Q: What surface does the nanobody cover on this target, a TonB-dependent receptor domain-containing protein from Enterobacteriaceae?

Target sequence: MATEMELGWKWHSVNDNHMAEITLYQIDSKDVQGYVGVIGYQALSNMGDSRSRGIEYLWKSKLTPNHSISLGGMFNQSEFTSGEHKNKRPAYTPSYSSLISWEGLYGKEQKWSSRIAVRFNGPFYFNEQNNLEQGHYTVVDASISWHPTKQYELSIYAKNIGDALYRTYAFGNKAQLGNPREIGVQGSINF

Starting nanobody: EVQLVESGGGQVETGGSLRLSCQASGSTRFINFMAWFRQRPGKEREFVATIDAQDGTTTYGSSVKGRFTISRDNAKSTVYLQMNSLKPEDTAVYYCYAKTHRLNSWGQGTQVTVSS

Here is the predicted structure of the unmutated complex.
Amino acid sequence: MATEMELGWKWHSVNDNHMAEITLYQIDSKDVQGYVGVIGYQALSNMGDSRSRGIEYLWKSKLTPNHSISLGGMFNQSEFTSGEHKNKRPAYTPSYSSLISWEGLYGKEQKWSSRIAVRFNGPFYFNEQNNLEQGHYTVVDASISWHPTKQYELSIYAKNIGDALYRTYAFGNKAQLGNPREIGVQGSINF
Amino acid sequence: EVQLVESGGGQVETGGSLRLSCQASGSTRFINFMAWFRQRPGKEREFVATIDAQDGTTTYGSSVKGRFTISRDNAKSTVYLQMNSLKPEDTAVYYCYAKTHRLNSWGQGTQVTVSS
Repeated sequence: MATEMELGWKWHSVNDNHMAEITLYQIDSKDVQGYVGVIGYQALSNMGDSRSRGIEYLWKSKLTPNHSISLGGMFNQSEFTSGEHKNKRPAYTPSYSSLISWEGLYGKEQKWSSRIAVRFNGPFYFNEQNNLEQGHYTVVDASISWHPTKQYELSIYAKNIGDALYRTYAFGNKAQLGNPREIGVQGSINF
Repeated sequence: EVQLVESGGGQVETGGSLRLSCQASGSTRFINFMAWFRQRPGKEREFVATIDAQDGTTTYGSSVKGRFTISRDNAKSTVYLQMNSLKPEDTAVYYCYAKTHRLNSWGQGTQVTVSS
């Protein structure tokens, strides 16, 4: 059971080259379910009531015919308001996340493109006791693509270029790590 | 808010396979992870599998590890559960789940029945 209040603003330029969205929210929830147990045996348990509030944002701009930028993300303040974990932050709930990306087009007929994306992830806890934490981390991805026609694409990509070390899941002394640096080639055909 | 719609449930014989799908719609860009849970007859809802929304890392419940595979199609905002080597003990209503920074979302569930 949840009560949500939201205030949003959306804007776009006359030529549609630029747009922005901002949303403010507050959500009061009753009987929030959380995970308990060890890796492979998690179950849901009632954690009490909670409040979540924050800002969500998105900005996209075509800065030139050949260059576009996007920035999106959120800031979040969440806590339990009753129960065993009162004043604790719900597990797996980052205090912020943001993605900024840039795309470029190059060459005759814009047959070459590139993309760079930087993801900022704020700290979060792995449990409702708030005693096991992933600190903030940053992941950088990039790619270069060739489009000989509109139907074909060949890309060279790198994910997690900085080889950031972070955990996506943890319980006790066990953890699941995020993917390390990966470099690869991908082709696609668009019908 | 995120809406989740499951499909792919049904009846299958022991040893068979099924593939469940869960399509997410609405405010999907803030999904942290998606998961499958199940509720077996007379039991509480239990964890089956998760997949991280950003890097695709997965975690499995011990009773299904090695038999079930969770996967994702980012272009379709859809998560799948491939269930192989099915046993009568896998008979349950399977629920899709999405975790966001605002609210958690549940699907309506899809019945899977494994006959002897």

A: Mostly strands, with some adjoining loops. Its CDR3 reaches the target's acidic E4, E6 and E56, CDR1 lies against M74 and Y92, and CDR2 meets R119, Y166 and Q176. The framework covers target Y35, Q42 and L44. Numbering is sequential along each chain, without an antibody scheme. Every structure and outcome here is computed, and none is measured.

Q: What does T59H do in the binder's CDR2?

A: Computed binding goes up, making this the working design. Threonine only grazes the target, whereas histidine rests against target Y169, and binder F47 gains a backbone hydrogen bond with target Q42. The larger ring probably bridges a gap.

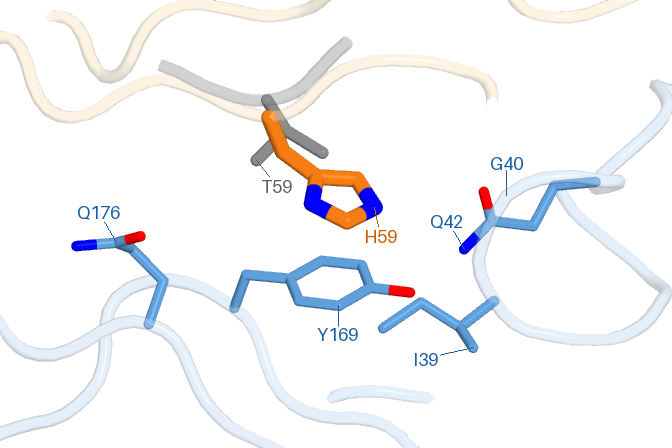
T59H near target Q42, Y169 and Q176, with the old side chain gray, the new one orange and target residues blue. Here and below, any dashes link polar atoms that lie close in one sampled model; the text follows the consensus of the predictions, so the two can differ.

Q: And N32S with F33L, in CDR1?

A: The pair comes out behind in the prediction and is dropped. N32 hydrogen-bonds to the backbone of target Y92, and F33 lies against target Y35 and Y92. Neither replacement keeps a steady contact, perhaps because both are smaller, though their shares of the loss are unknown.

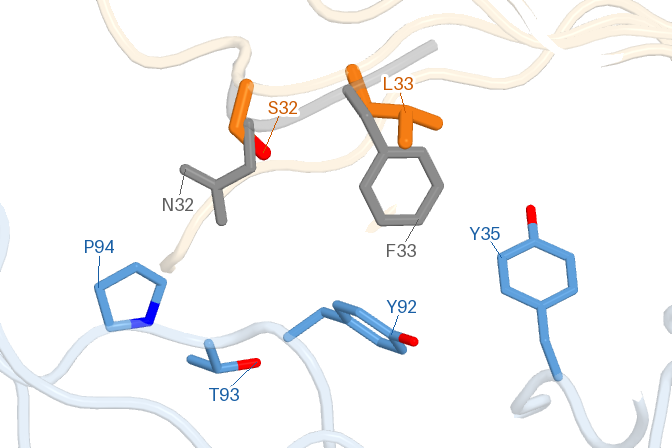
N32S and F33L beside target Y35 and Y92.

Q: What about F30L, also in CDR1?

A: By the model it is less likely to bind, so F30 stays. Phenylalanine covers target E56, G73 and M74, while leucine just brushes E56. Target glycine has no side chain, which likely leaves a flat patch better suited to a ring.

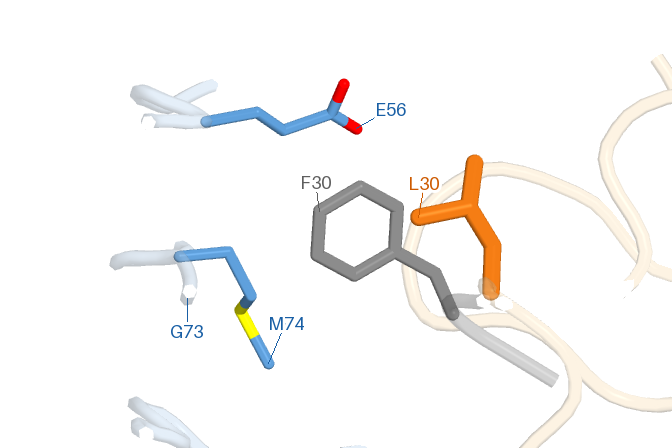
F30L near target E56, G73 and M74.

Q: How does R29L in CDR1 fare with the reversal H59T?

A: It falls far behind in the prediction, and neither is kept. Leucine cannot make R29's hydrogen bond to the backbone of target Y57, and threonine gives up the packing on target Y169. Undoing the earlier gain presumably explains part of the drop, and losing the arginine may add to it.

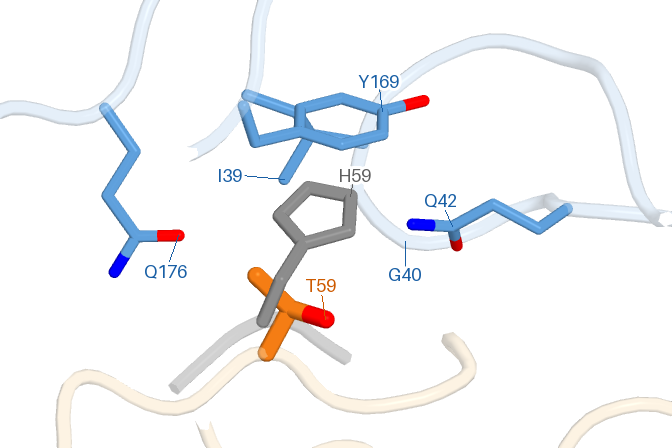
H59T near target Q42, Y169 and Q176.

Q: What happens with H101W and R102Y in CDR3?

A: Computed binding goes down sharply, and the variant is discarded. H101 nestles among target Y25, E56, M74 and N76, and R102 forms salt bridges with target E4, E6 and E56. The model cannot place the mutant reliably, so its contacts are unknown. Added bulk and lost charge are both plausible causes.

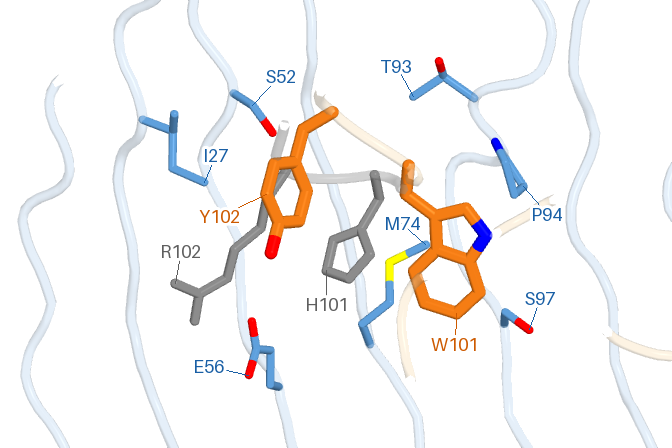
H101W and R102Y with target I27, E56 and M74.

Q: And A53I with T57I, in CDR2?

A: This variant comes out ahead in the prediction and becomes the working design. Position 53 has no steady contact before or after. I57 stays against target Q176 but loses threonine's hydrogen bond to target T168. Binder D55 gains packing on target N179, while several other contacts disappear. The contacts do not explain the gain, and neither mutation can be credited alone.

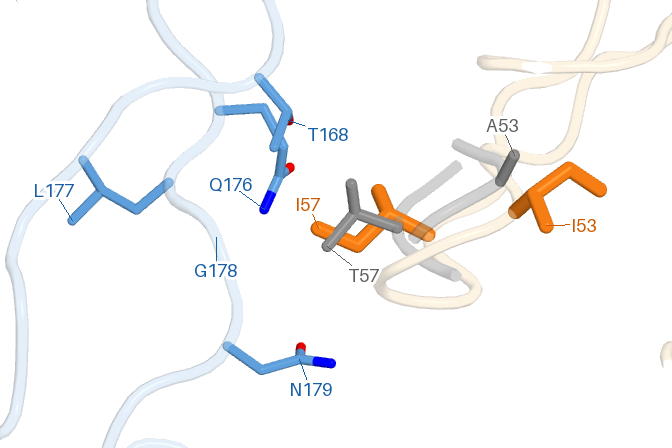
T57I and A53I with target T168, Q176 and N179.

Q: What does H101P do in CDR3?

A: Computed binding is about level, so the working design keeps histidine. Proline loses the contacts with target Y25 and E56, but retains packing on M74 and N76 and backbone hydrogen bonds to S52 and N76. Backbone placement seems to matter more here than the histidine ring.

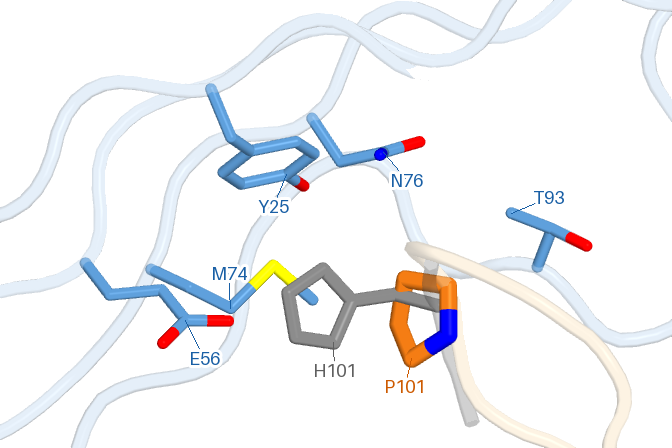
H101P among target Y25, E56, M74 and N76.

Q: How about T50I with D55N, in CDR2?

A: The model finds it less likely to bind, and both are dropped. Position 50 goes from skimming target Y35 to no steady contact. D55 hydrogen-bonds to target Y166 and lies against Y166, G178 and N179, whereas asparagine keeps only the backbone bond to N179. The charged carboxylate may be the better partner for tyrosine's hydroxyl, although T50I could also contribute.

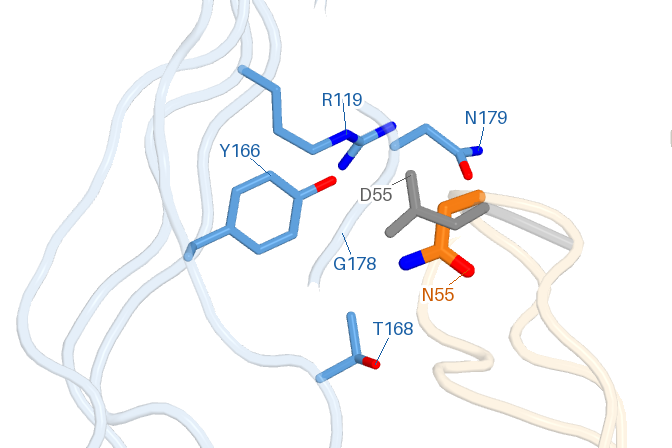
D55N near target R119, Y166 and N179.

Q: And Y97F, at the base of CDR3?

A: It comes out roughly even in the prediction and is not adopted. Phenylalanine sits more closely against target Y35 than tyrosine does, but binder F47 loses its own contact there. The hydroxyl appears dispensable.

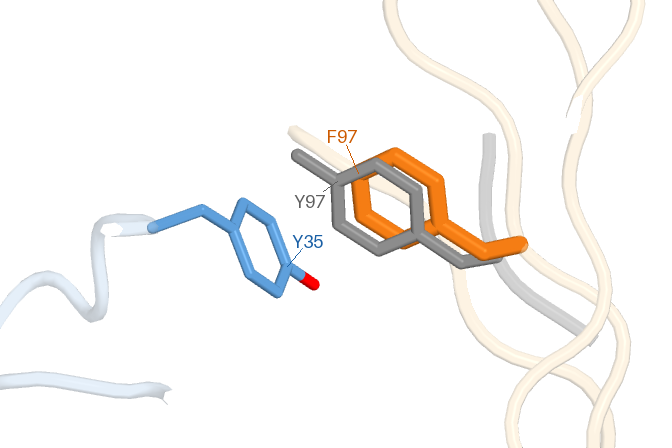
Y97F beside target Y35.

Q: What comes of combining N32W in CDR1 with H101P and L103G in CDR3?

A: Computed binding goes up, and all three enter the working design. N32 by now only grazes target Y92 and P94, while tryptophan covers both plus N121 and F124. P101 adds a backbone hydrogen bond to target S78, and G103 gives up leucine's packing on target A2 and I27. Binder D55 also gains a salt bridge with target R119. Since H101P alone changes little, the broad tryptophan ring is a plausible contributor, but its effect is not isolated.

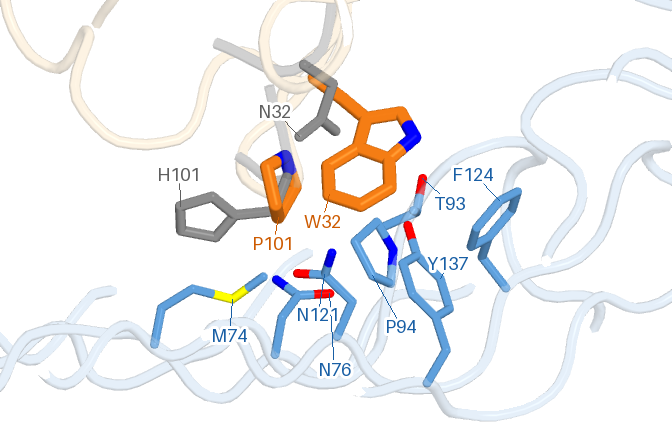
H101P and N32W with target M74, N76, P94, N121 and F124.

Q: What about R29D in CDR1 with I57S in CDR2?

A: The variant is far less likely to bind, by the model, and is set aside. Aspartate loses the hydrogen bond to the backbone of target Y57, and serine loses isoleucine's packing on target Q176 and G178. The salt bridge from binder D55 to target R119 goes too. Both variants replacing R29 fare badly, which hints at its value, though each carries another mutation.

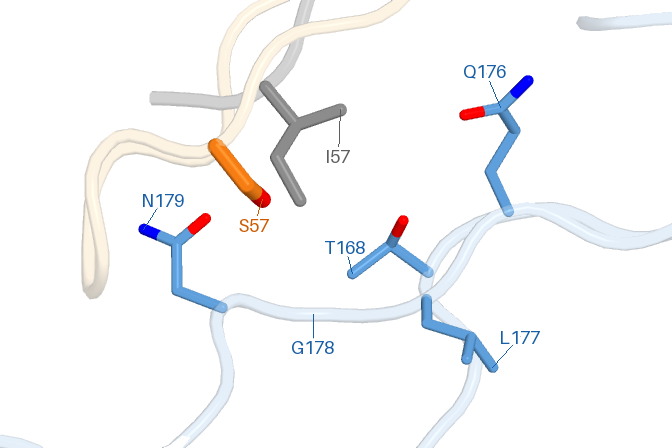
I57S near target T168, Q176 and G178.

Q: And F33W in CDR1 with R102S in CDR3?

A: They land far behind in the prediction and are not kept. The binder adopts a different pose, with either ring at position 33 lying against target Y92. Serine still touches target I27 and hydrogen-bonds to target S29 and S50, but the three salt bridges are gone. Neutral hydrogen bonds probably cannot replace that charge pairing, though F33W may share responsibility.

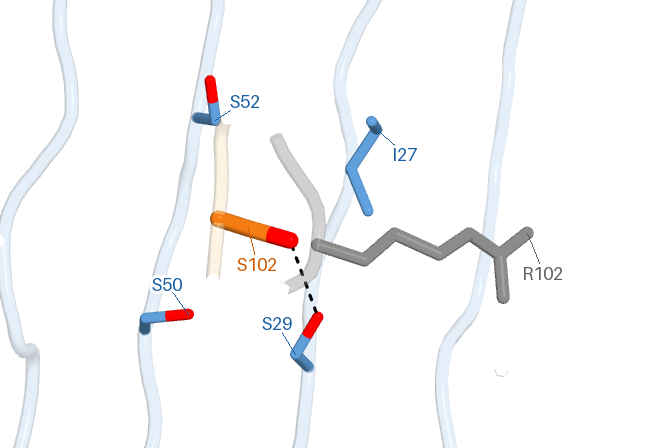
R102S near target I27, S29 and S50, with the old binder laid onto the new pose.

Q: What does K99E do in CDR3?

A: Computed binding goes down steeply, so lysine stays. K99 hydrogen-bonds to the backbone of target A91 and lies along Y92. Glutamate instead pairs with target R119 in a different pose. It cannot donate a hydrogen bond to a backbone carbonyl as lysine can, and the new salt bridge apparently fails to compensate.

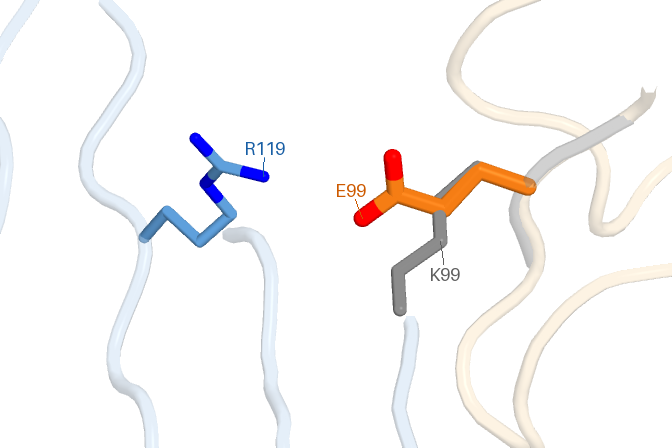
K99E and target R119, with the old binder laid onto the new pose.

Q: How do F30Y and W32L in CDR1 fare with R102M in CDR3?

A: The model rates this variant much less likely to bind, and it is dropped. Y30 keeps phenylalanine's packing and adds a hydrogen bond to the backbone of target G73. L32 holds target Y92 and P94 but loses N121 and F124. M102 lies against target Y25, I27, E56 and M74 without any salt bridges. All three variants lacking R102 fall far behind, suggesting its charge matters, although none changes it alone.

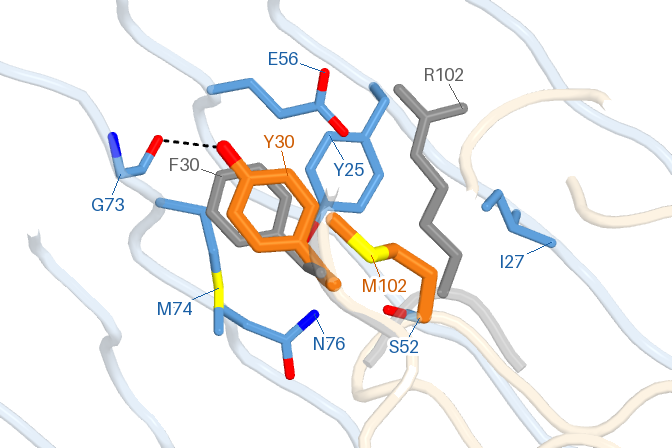
R102M and F30Y with target Y25, I27, E56, G73 and M74.

Q: And I57A, in CDR2?

A: Alanine comes out behind in the prediction, so isoleucine remains. The packing on target Q176 and G178 disappears, as does binder D55's salt bridge with target R119, and new hydrogen bonds from binder T58 and H59 to Q176 do not make up for it. A larger nonpolar side chain seems to seat this loop better, consistent with the threonine and serine variants.

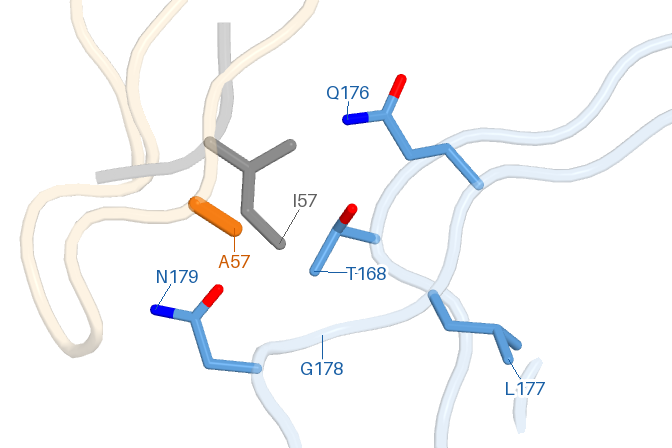
I57A near target T168, Q176 and G178.

Q: What about W32N in CDR1 with Q54D and H59T in CDR2?

A: Computed binding goes down, and none is carried forward. N32 trades tryptophan's broad packing for a hydrogen bond to the backbone of target Y92. D54 replaces glutamine's hydrogen bonds to target R119 and N121 with a salt bridge to R119, and position 59 shifts from target Q176 to I39. The two reversals could mask any benefit from the aspartate.

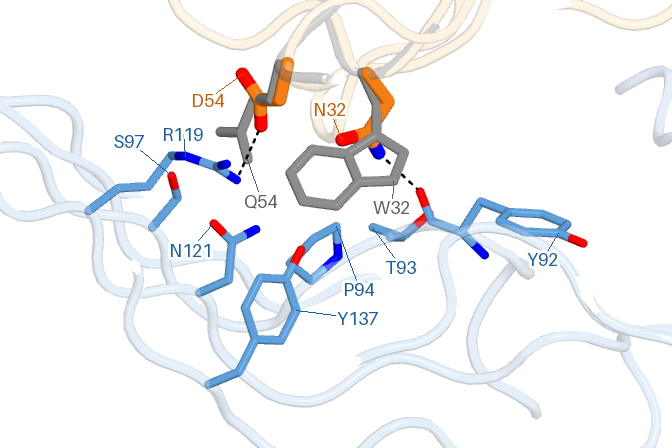
W32N and Q54D with target Y92, P94, R119 and N121.

Q: And T50L and Q54R in CDR2 with K99I in CDR3?

A: The trio comes out far behind in the prediction, leaving the working design unchanged. Position 50 has no steady contact either way. R54 hydrogen-bonds to target Y137 but loses glutamine's bonds and brings positive charge close to target R119. I99 loses the bond to target A91 and scarcely reaches Y92. Repulsion and the missing lysine could both contribute.

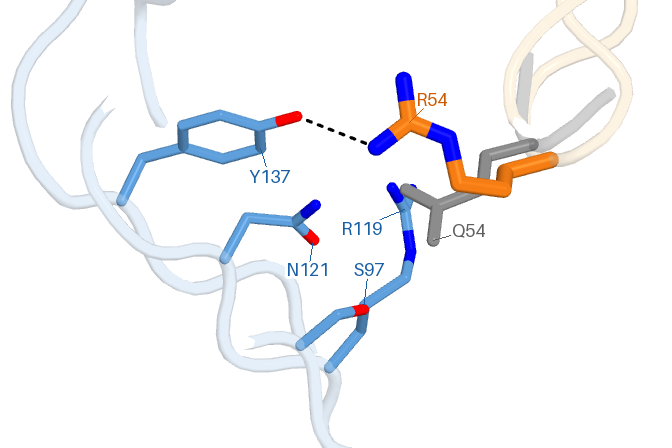
Q54R near target R119, N121 and Y137.

Q: Which design is best overall?

A: The one carrying N32W, A53I, T57I, T59H, H101P and L103G. It comes out far ahead of the start in the prediction, with a confidently modelled interface.

Final nanobody: EVQLVESGGGQVETGGSLRLSCQASGSTRFIWFMAWFRQRPGKEREFVATIDIQDGITHYGSSVKGRFTISRDNAKSTVYLQMNSLKPEDTAVYYCYAKTPRGNSWGQGTQVTVSS

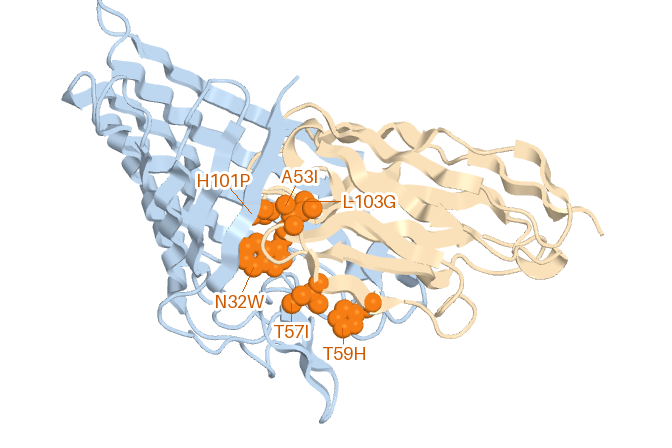
The final complex, with the target pale blue, the binder pale orange and side chains that differ from the start as orange spheres.

Q: What does this target want from a binder?

A: The predictions favor positive charge at binder position 102, facing target E4, E6 and E56, and long hydrogen-bond donors, R29 and K99, reaching the target backbone at Y57 and A91. They favor rings at binder 30 over target G73 and M74, at 32 and 33 around target Y92, and at 59 near target Y169 and Q176.

In CDR2, they favor isoleucine at 57 against target Q176 and G178, aspartate at 55 by target Y166 and R119, and a hydrogen-bonding glutamine at 54. Binder 101 tolerates histidine or proline, and 97 tyrosine or phenylalanine.

The clearest things to avoid, each seen in a single mutation, are leucine at 30, alanine at 57 and negative charge at 99. Combined mutations also argue, less certainly, against losing R29, D55 or R102, shrinking the rings at 32 and 33, or placing positive charge beside target R119.